Client: The target is MacB, a macrolide export ATP-binding/permease protein from Bacillota: MIEISKLNKYYKVGKGKMHALKDIDLTIKDGESLAIQGKSGAGKSTLMHIMGLLDSYDSGSLKIDGQEIKGLSDGKLATIRNQKIGFVMQDFSLLDHKSVIMNVMLPLYFNHKYSFKKMNKLALEALERVGIKEQANKKANQLSGGQRQRVAIARAIISKPEIILADEPTGALDSETSVEIMNLLKELNEKNGITLIVITHDDSVADYCKRKIIVKDGCIVE

The starting design is a 63-residue minibinder: GKSPEEQIEDAVKNLPGPVAFVATIAVIEASDRPKELAKVFRDASKKNGLDVSEDRVLDILKR

Folding the sequences together gives this model.
Amino acid sequence: MIEISKLNKYYKVGKGKMHALKDIDLTIKDGESLAIQGKSGAGKSTLMHIMGLLDSYDSGSLKIDGQEIKGLSDGKLATIRNQKIGFVMQDFSLLDHKSVIMNVMLPLYFNHKYSFKKMNKLALEALERVGIKEQANKKANQLSGGQRQRVAIARAIISKPEIILADEPTGALDSETSVEIMNLLKELNEKNGITLIVITHDDSVADYCKRKIIVKDGCIVE
Amino acid sequence: GKSPEEQIEDAVKNLPGPVAFVATIAVIEASDRPKELAKVFRDASKKNGLDVSEDRVLDILKR
Repeated sequence: MIEISKLNKYYKVGKGKMHALKDIDLTIKDGESLAIQGKSGAGKSTLMHIMGLLDSYDSGSLKIDGQEIKGLSDGKLATIRNQKIGFVMQDFSLLDHKSVIMNVMLPLYFNHKYSFKKMNKLALEALERVGIKEQANKKANQLSGGQRQRVAIARAIISKPEIILADEPTGALDSETSVEIMNLLKELNEKNGITLIVITHDDSVADYCKRKIIVKDGCIVE
Repeated sequence: GKSPEEQIEDAVKNLPGPVAFVATIAVIEASDRPKELAKVFRDASKKNGLDVSEDRVLDILKR
């Protein structure tokens, strides 16, 4: 469960400050699906980065599973992020000249002493869940955009996170492929109980989530 | 711009672990210093509470 109370974020802009997030209140229950919408510069990326433990905040509260985030060491934050949060990026962020299975294993390289045999097994299981196991030995650059995003989703779920944060997950895909990817994310949410948070500017993508919020000028407006 | 070392350190600090790893490999592949930059990644990762050896980084480069 993610609990945000009166959260504020400022950025330095020249000699002054920009108030990027203004008294944000947001609770996301385990197993929810949430779309965060807004125009470029409205604060949705800032909110996503803070929920993903990639950026700090200046005041207020953020709790993940009851654990207050402010004041934790960088090491503790990295451990929580690596164990609880899977990330799906618009640009896929894959090693293009490496195999599909190698890309899926990457999260297991951190804070885990897995044998290669164990990592290989876990990666194949993740690839099966996203329907792309047969492509395991191909290089990522041999895949379509949709297949690359399935690989990125497998990478996001291999550590069995509680939360998937998906940043414009279909922004680089055609409309038919976008439907396939969003149905896959919806299935992971509904059948596996993973909390799904999707950042998007696209209403048709947002409609895959049961709950929607809009961020405008650093505020949540629904 | 930023040196290769700074790019790797920034990626580890500011990106999810797997995404930072991808960015790091791109920086290493753009340079002639794979062993040196793998140590930079290992050191930056350890400083940020992540346990990855330079041998794992180099293994990915070879495959």

How does it sit?

Consultant: All structures and outcomes here are computed predictions, not measurements. The binder's second helix lays Pro18, Val19, Phe21, Val22 and Ile25 across target Ser93 to Leu95 and a largely hydrophobic patch of Leu106, Pro107, Tyr109 and Phe110. Its fourth helix reaches target Lys98, Met102 and Tyr109.

Client: The first step is V22P/D51N. Binder Val22 rests against target Ser93, Leu94 and Leu95, while the binder's loop residue Asp51 grazes target Tyr109 to Asn111. Is predicted binding diminished?

Consultant: Yes, diminished. Pro22 trades target Leu94 for Leu106, and Asn51 stays peripheral. Proline may strain the helix, though this pair cannot separate the two effects.

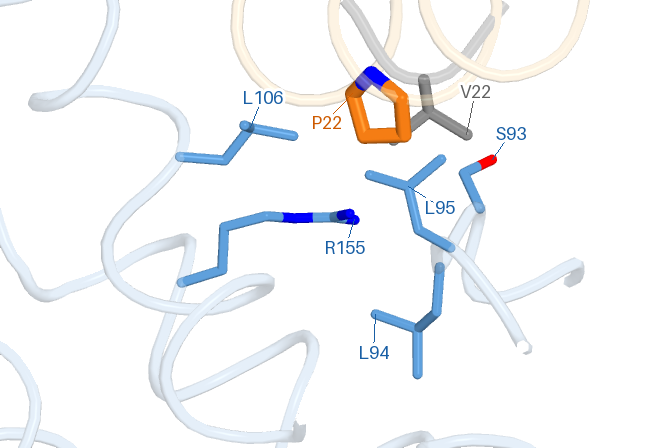
V22P near target Ser93, Leu94, Leu95 and Leu106, with the old side chain gray, the new one orange and target residues blue. The close-ups each come from a single predicted structure, whose polar contacts are dashed; some don't hold up in repeat predictions, and the text doesn't count them.

Client: Binder Glu29, in the second helix, brushes target Lys98. Tell me whether E29Q leaves modelled binding better or worse than the start.

Consultant: Neither; it looks about equal. Gln29 makes no lasting contact, suggesting that this charge contributes little.

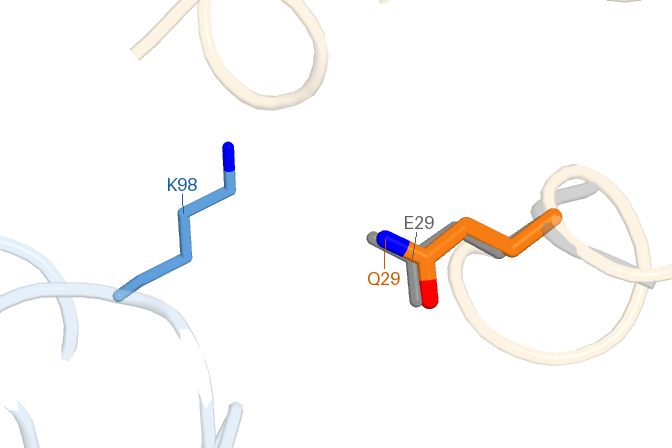
E29Q beside target Lys98.

Client: Binder Pro18 leans on target Pro107. Does P18Q give better predicted affinity than the start?

Consultant: No, poorer. Gln18 meets target Arg155 instead. The compact, nonpolar ring probably suits this spot better than a flexible amide.

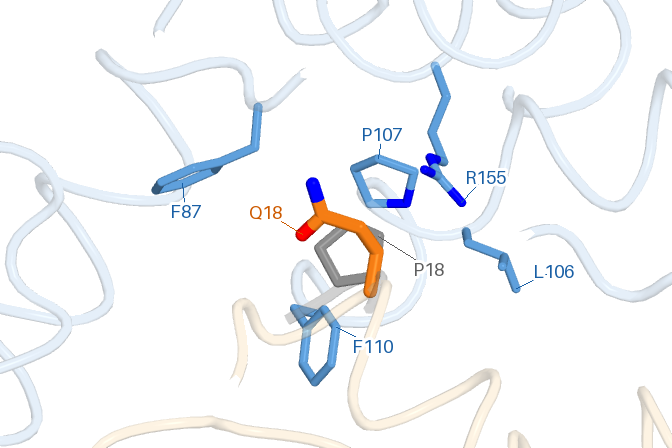
P18Q with target Pro107 and Arg155.

Client: Binder Val19 touches target Ser93. Is V19F bad news for binding?

Consultant: No, good news: predicted binding rises, and this becomes the best design so far. Phe19 keeps target Ser93 and adds Phe87 and Met89, apparently covering hydrophobic surface beyond valine's reach.

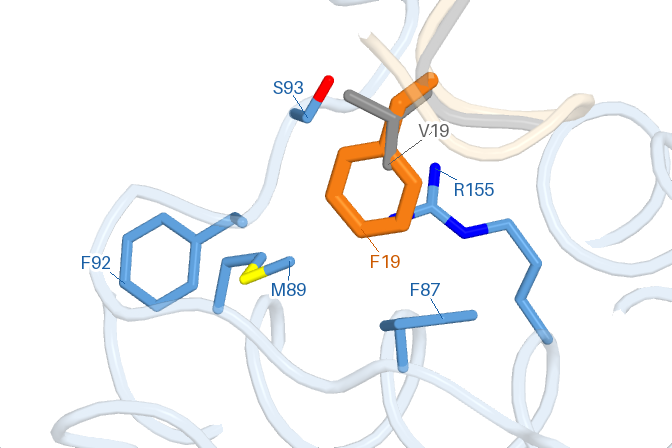
V19F with target Phe87, Met89 and Ser93.

Client: F19E/V22P replaces that ring and the valine lying against target Ser93 to Leu95. Would you classify it as affinity-enhancing, affinity-reducing or neutral?

Consultant: Strongly affinity-reducing, in the prediction. Glu19 gives up the ring's contacts and sits near target Asp91, while Pro22 retains only target Leu95. Binder Pro16 and Pro18 lose their contacts as residues 13 to 15 gain others. Charge repulsion and helix strain could both contribute.

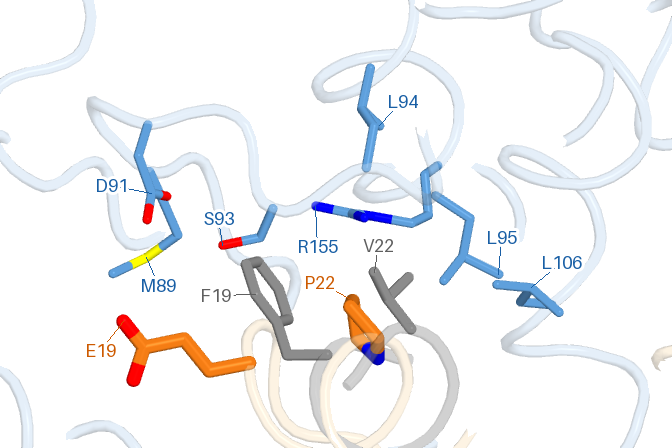
F19E/V22P with target Met89, Asp91, Ser93 and Leu95.

Client: P18N/F19M changes the proline on target Pro107 and the ring on target Phe87, Met89 and Ser93. I'm curious whether it holds the target more firmly than the best design so far.

Consultant: No, far less firmly, as modelled. Asn18 touches target Pro107 and Arg155, but Met19 keeps only target Met89, and binder Val22 loses target Ser93 and Leu94. Giving up two rigid rings may loosen this stretch.

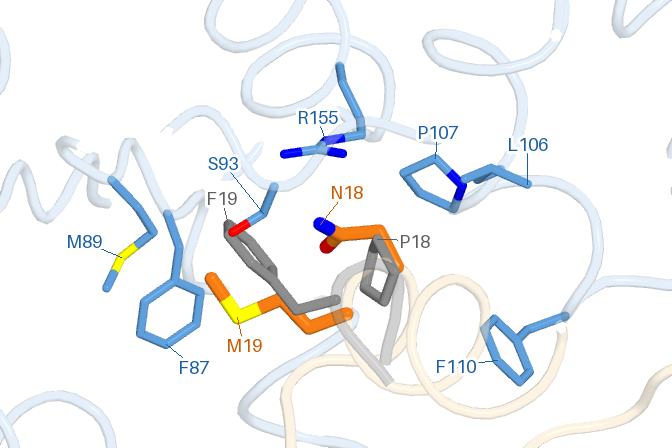
P18N/F19M with target Phe87, Met89, Pro107 and Arg155.

Client: Binder Arg56, in the fourth helix, lies against target Tyr109 and His112 and hydrogen-bonds to the backbone of target Tyr114. Is predicted binding diminished in R56D?

Consultant: No, it is about the same, so Arg56 stays. Asp56 still touches target Tyr109 and hydrogen-bonds to His112, perhaps compensating for the lost bond.

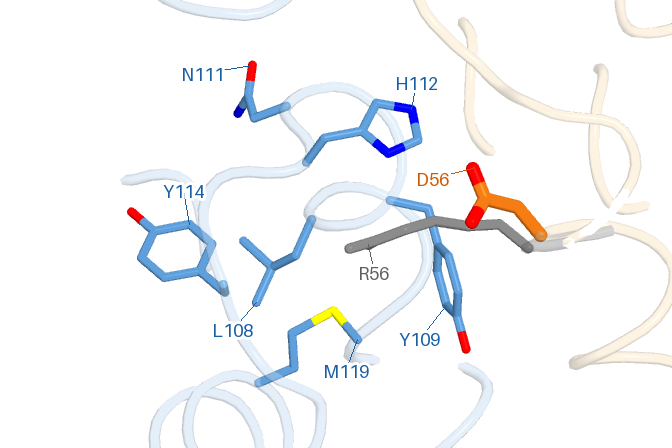
R56D with target Tyr109, His112 and Tyr114.

Client: Back to binder Val22, on target Ser93 to Leu95. Tell me whether V22Y leaves binding better or worse.

Consultant: Far worse, by prediction. Tyr22 meets target Leu106 and Arg155 instead, and binder Pro16, Pro18 and Phe41 lose target Phe87, Pro107 and Phe110, respectively. The ring seems too bulky to let its neighbours settle.

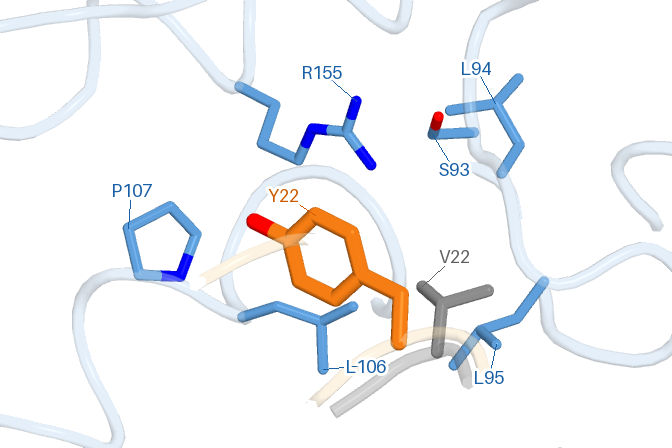
V22Y with target Ser93, Leu95, Leu106 and Arg155.

Client: In the best design so far, binder Asp51 touches target His112 and hydrogen-bonds to it through its own backbone. Does D51L give better expected affinity?

Consultant: No, about equal, and it is not kept. Leu51 only skims target Tyr109, Phe110 and His112, so the aspartate's contacts appear dispensable.

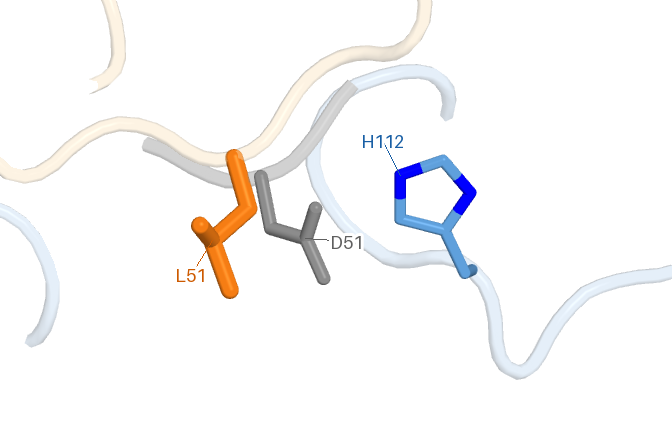
D51L beside target His112.

Client: Now V22P comes alone, replacing the valine that sits on target Ser93 to Leu95. Frankly, is that bad news?

Consultant: Yes, predicted binding suffers badly. Pro22 keeps target Ser93 and Leu95 but loses Leu94. Proline lacks the backbone hydrogen that helices use for bonding, so distortion is plausible. A salt bridge appears between binder Glu29 and target Lys98 without rescuing the design.

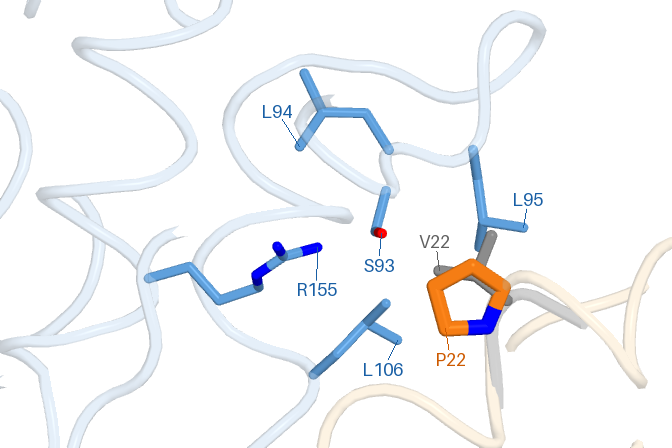
V22P with target Ser93, Leu94 and Leu95.

Client: Binder Ile60, in the fourth helix, contacts target Met102, Leu106 and Tyr109, and its backbone hydrogen-bonds to target Lys98. Classify I60F as enhancing, reducing or neutral for predicted affinity.

Consultant: Strongly enhancing, and it is carried forward with Phe19. Phe60 preserves those contacts and also presses against target Leu95, Lys98 and Phe110, probably filling a broad hydrophobic hollow more completely. Some contacts elsewhere drop away, while binder Ser53 gains a backbone-to-backbone hydrogen bond with target Phe110.

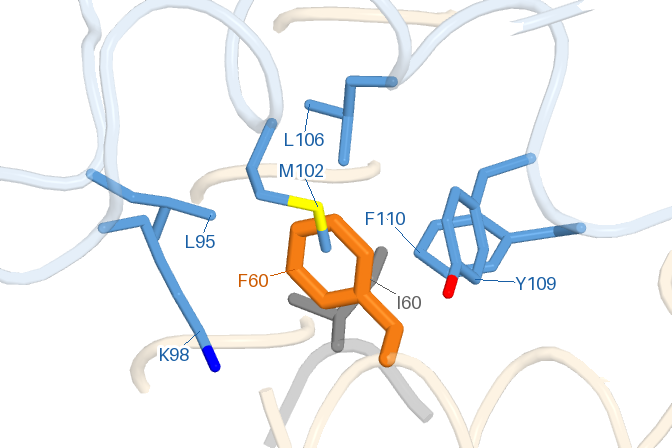
I60F with target Leu95, Lys98, Met102, Leu106, Tyr109 and Phe110.

Client: Binder Val22 now touches target Ser93 and Leu95, and the binder's loop residue Gly49 grazes target Gly75 and Ala78. I wonder whether V22Y/G49V holds the target more firmly.

Consultant: No, it is predicted to hold far less firmly. The binder cannot be placed reliably, so there are no contacts to interpret. The result fits the earlier trouble with Tyr22, although losing a flexible glycine may add to it.

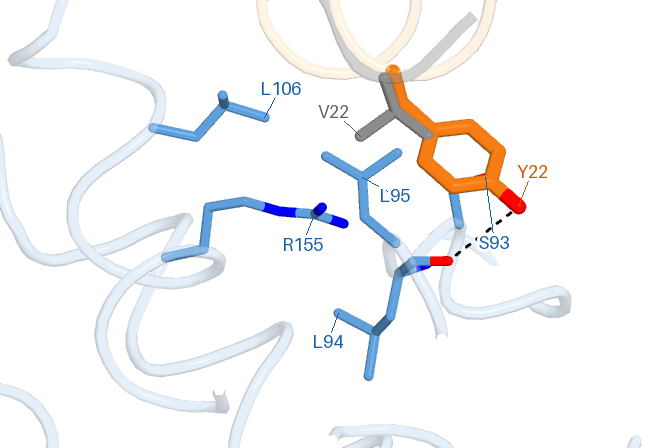
V22Y with target Ser93, Leu94 and Leu95.

Client: Binder Ala26, in the second helix, scarcely reaches target Leu95, and binder Asp51 now rests on target Asn111. Is binding diminished in A26R/D51E?

Consultant: No; predicted binding is enhanced, and both substitutions are kept. Arg26 hydrogen-bonds to the backbone of target Leu94, Glu51 stays on target Asn111, and binder Asp55 gains contact with target His112. Arginine's reach is a plausible explanation, but neither substitution is seen alone.

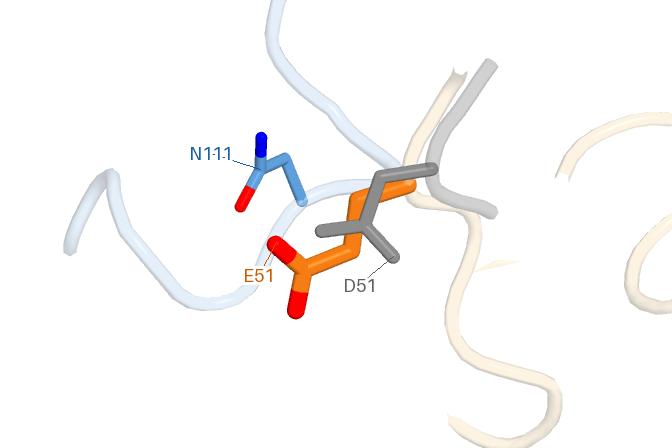
D51E beside target Asn111.

Client: Binder Leu61, in the fourth helix, hydrogen-bonds through its backbone to target Lys98. Does L61D leave modelled binding better or worse?

Consultant: Worse. That bond survives and binder Arg63 gains target Phe116, but binder Pro18, Phe21 and Ile25 lose target Arg155, Pro107 and Phe110, respectively. The local contact doesn't explain this; leucine may help hold the binder's helices together.

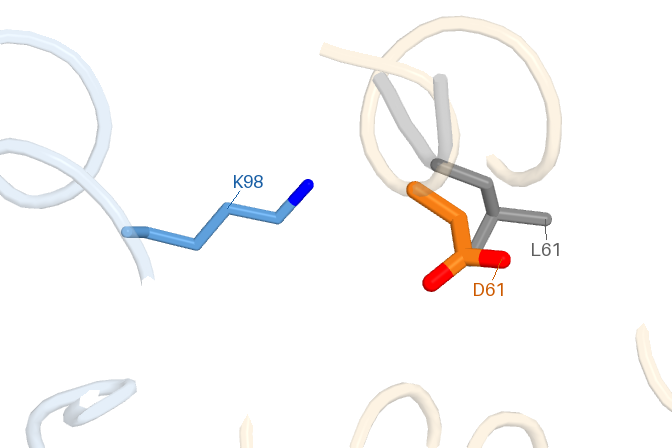
L61D beside target Lys98.

Client: In the binder's loop, Glu51 touches target Asn111 and Val52 touches target Phe110. Does E51N/V52I give better predicted affinity than the best design so far?

Consultant: No, about equal, so neither is kept. Ile52 adds target Tyr109, while Asn51 makes only glancing contact. Gains and losses elsewhere seem to cancel.

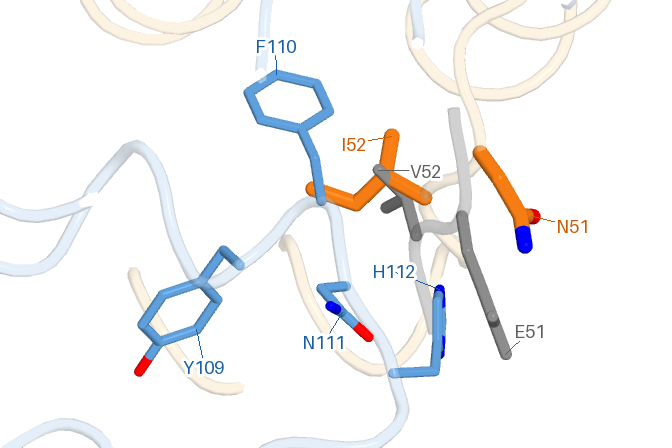
E51N/V52I with target Tyr109, Phe110, Asn111 and His112.

Client: Binder Phe60 nestles among target Leu95, Lys98, Met102, Leu106, Tyr109 and Phe110. Is F60Y bad news for binding?

Consultant: No, the prediction is neutral, and Phe60 stays. Tyr60 keeps the same neighbours and adds a hydrogen bond to the backbone of target Met102. That bond may merely repay the cost of taking the hydroxyl out of water.

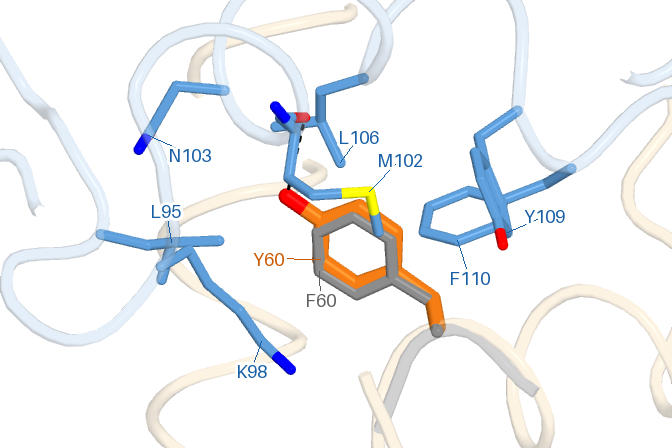
F60Y with target Leu95, Met102, Leu106 and Tyr109.

Client: Binder Ser53, in the loop, touches target His112 and shares a backbone hydrogen bond with target Phe110. How would you classify S53V for affinity?

Consultant: Neutral, as computed, so Ser53 stays. Val53 keeps both interactions and adds target Asn111, while nearby contacts reshuffle. A bond between backbones presumably tolerates either side chain.

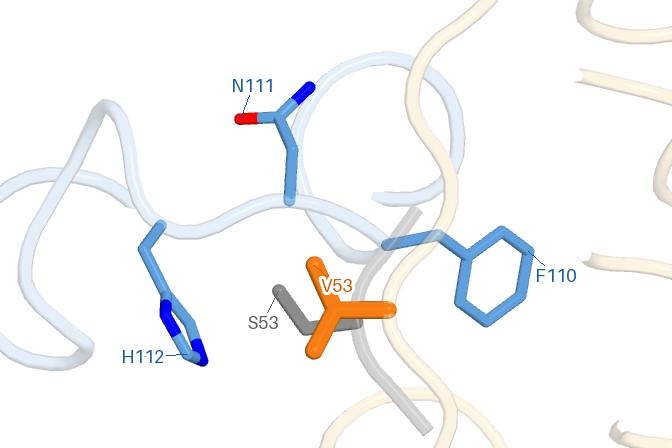
S53V with target Phe110, Asn111 and His112.

Client: Which design is best overall?

Consultant: The one carrying V19F/A26R/D51E/I60F, which is predicted to bind far better than the start and has a confidently modelled interface: GKSPEEQIEDAVKNLPGPFAFVATIRVIEASDRPKELAKVFRDASKKNGLEVSEDRVLDFLKR

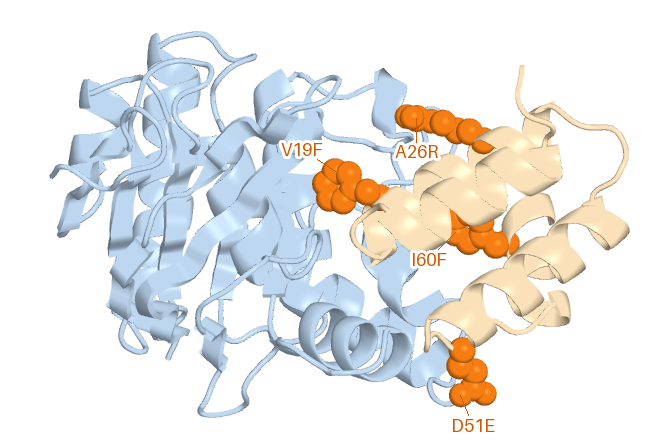
The final complex, with the target pale blue, the binder pale orange and the side chains that differ from the start as orange spheres.

Client: What does this target want from a binder?

Consultant: The predictions favor aromatic rings at two binder positions: phenylalanine at 19, against target Phe87 and Met89, and phenylalanine or tyrosine at 60, among target Leu95, Met102, Leu106, Tyr109 and Phe110. They also favor keeping the binder's compact Pro18 and Val22, along with Leu61. Binder Arg26, which reaches the target's Leu94 backbone, is favored together with Glu51. Binder Phe21, Ile25 and Phe41 cover target Phe110, though no step tests them, while positions 29, 51, 52, 53 and 56 look more tolerant.

The predictions argue against proline or a bulky ring at binder position 22, a polar amide at 18 and aspartate at 61. Glutamate at 19, near target Asp91, and methionine there also look unfavorable, though each appears only alongside another substitution.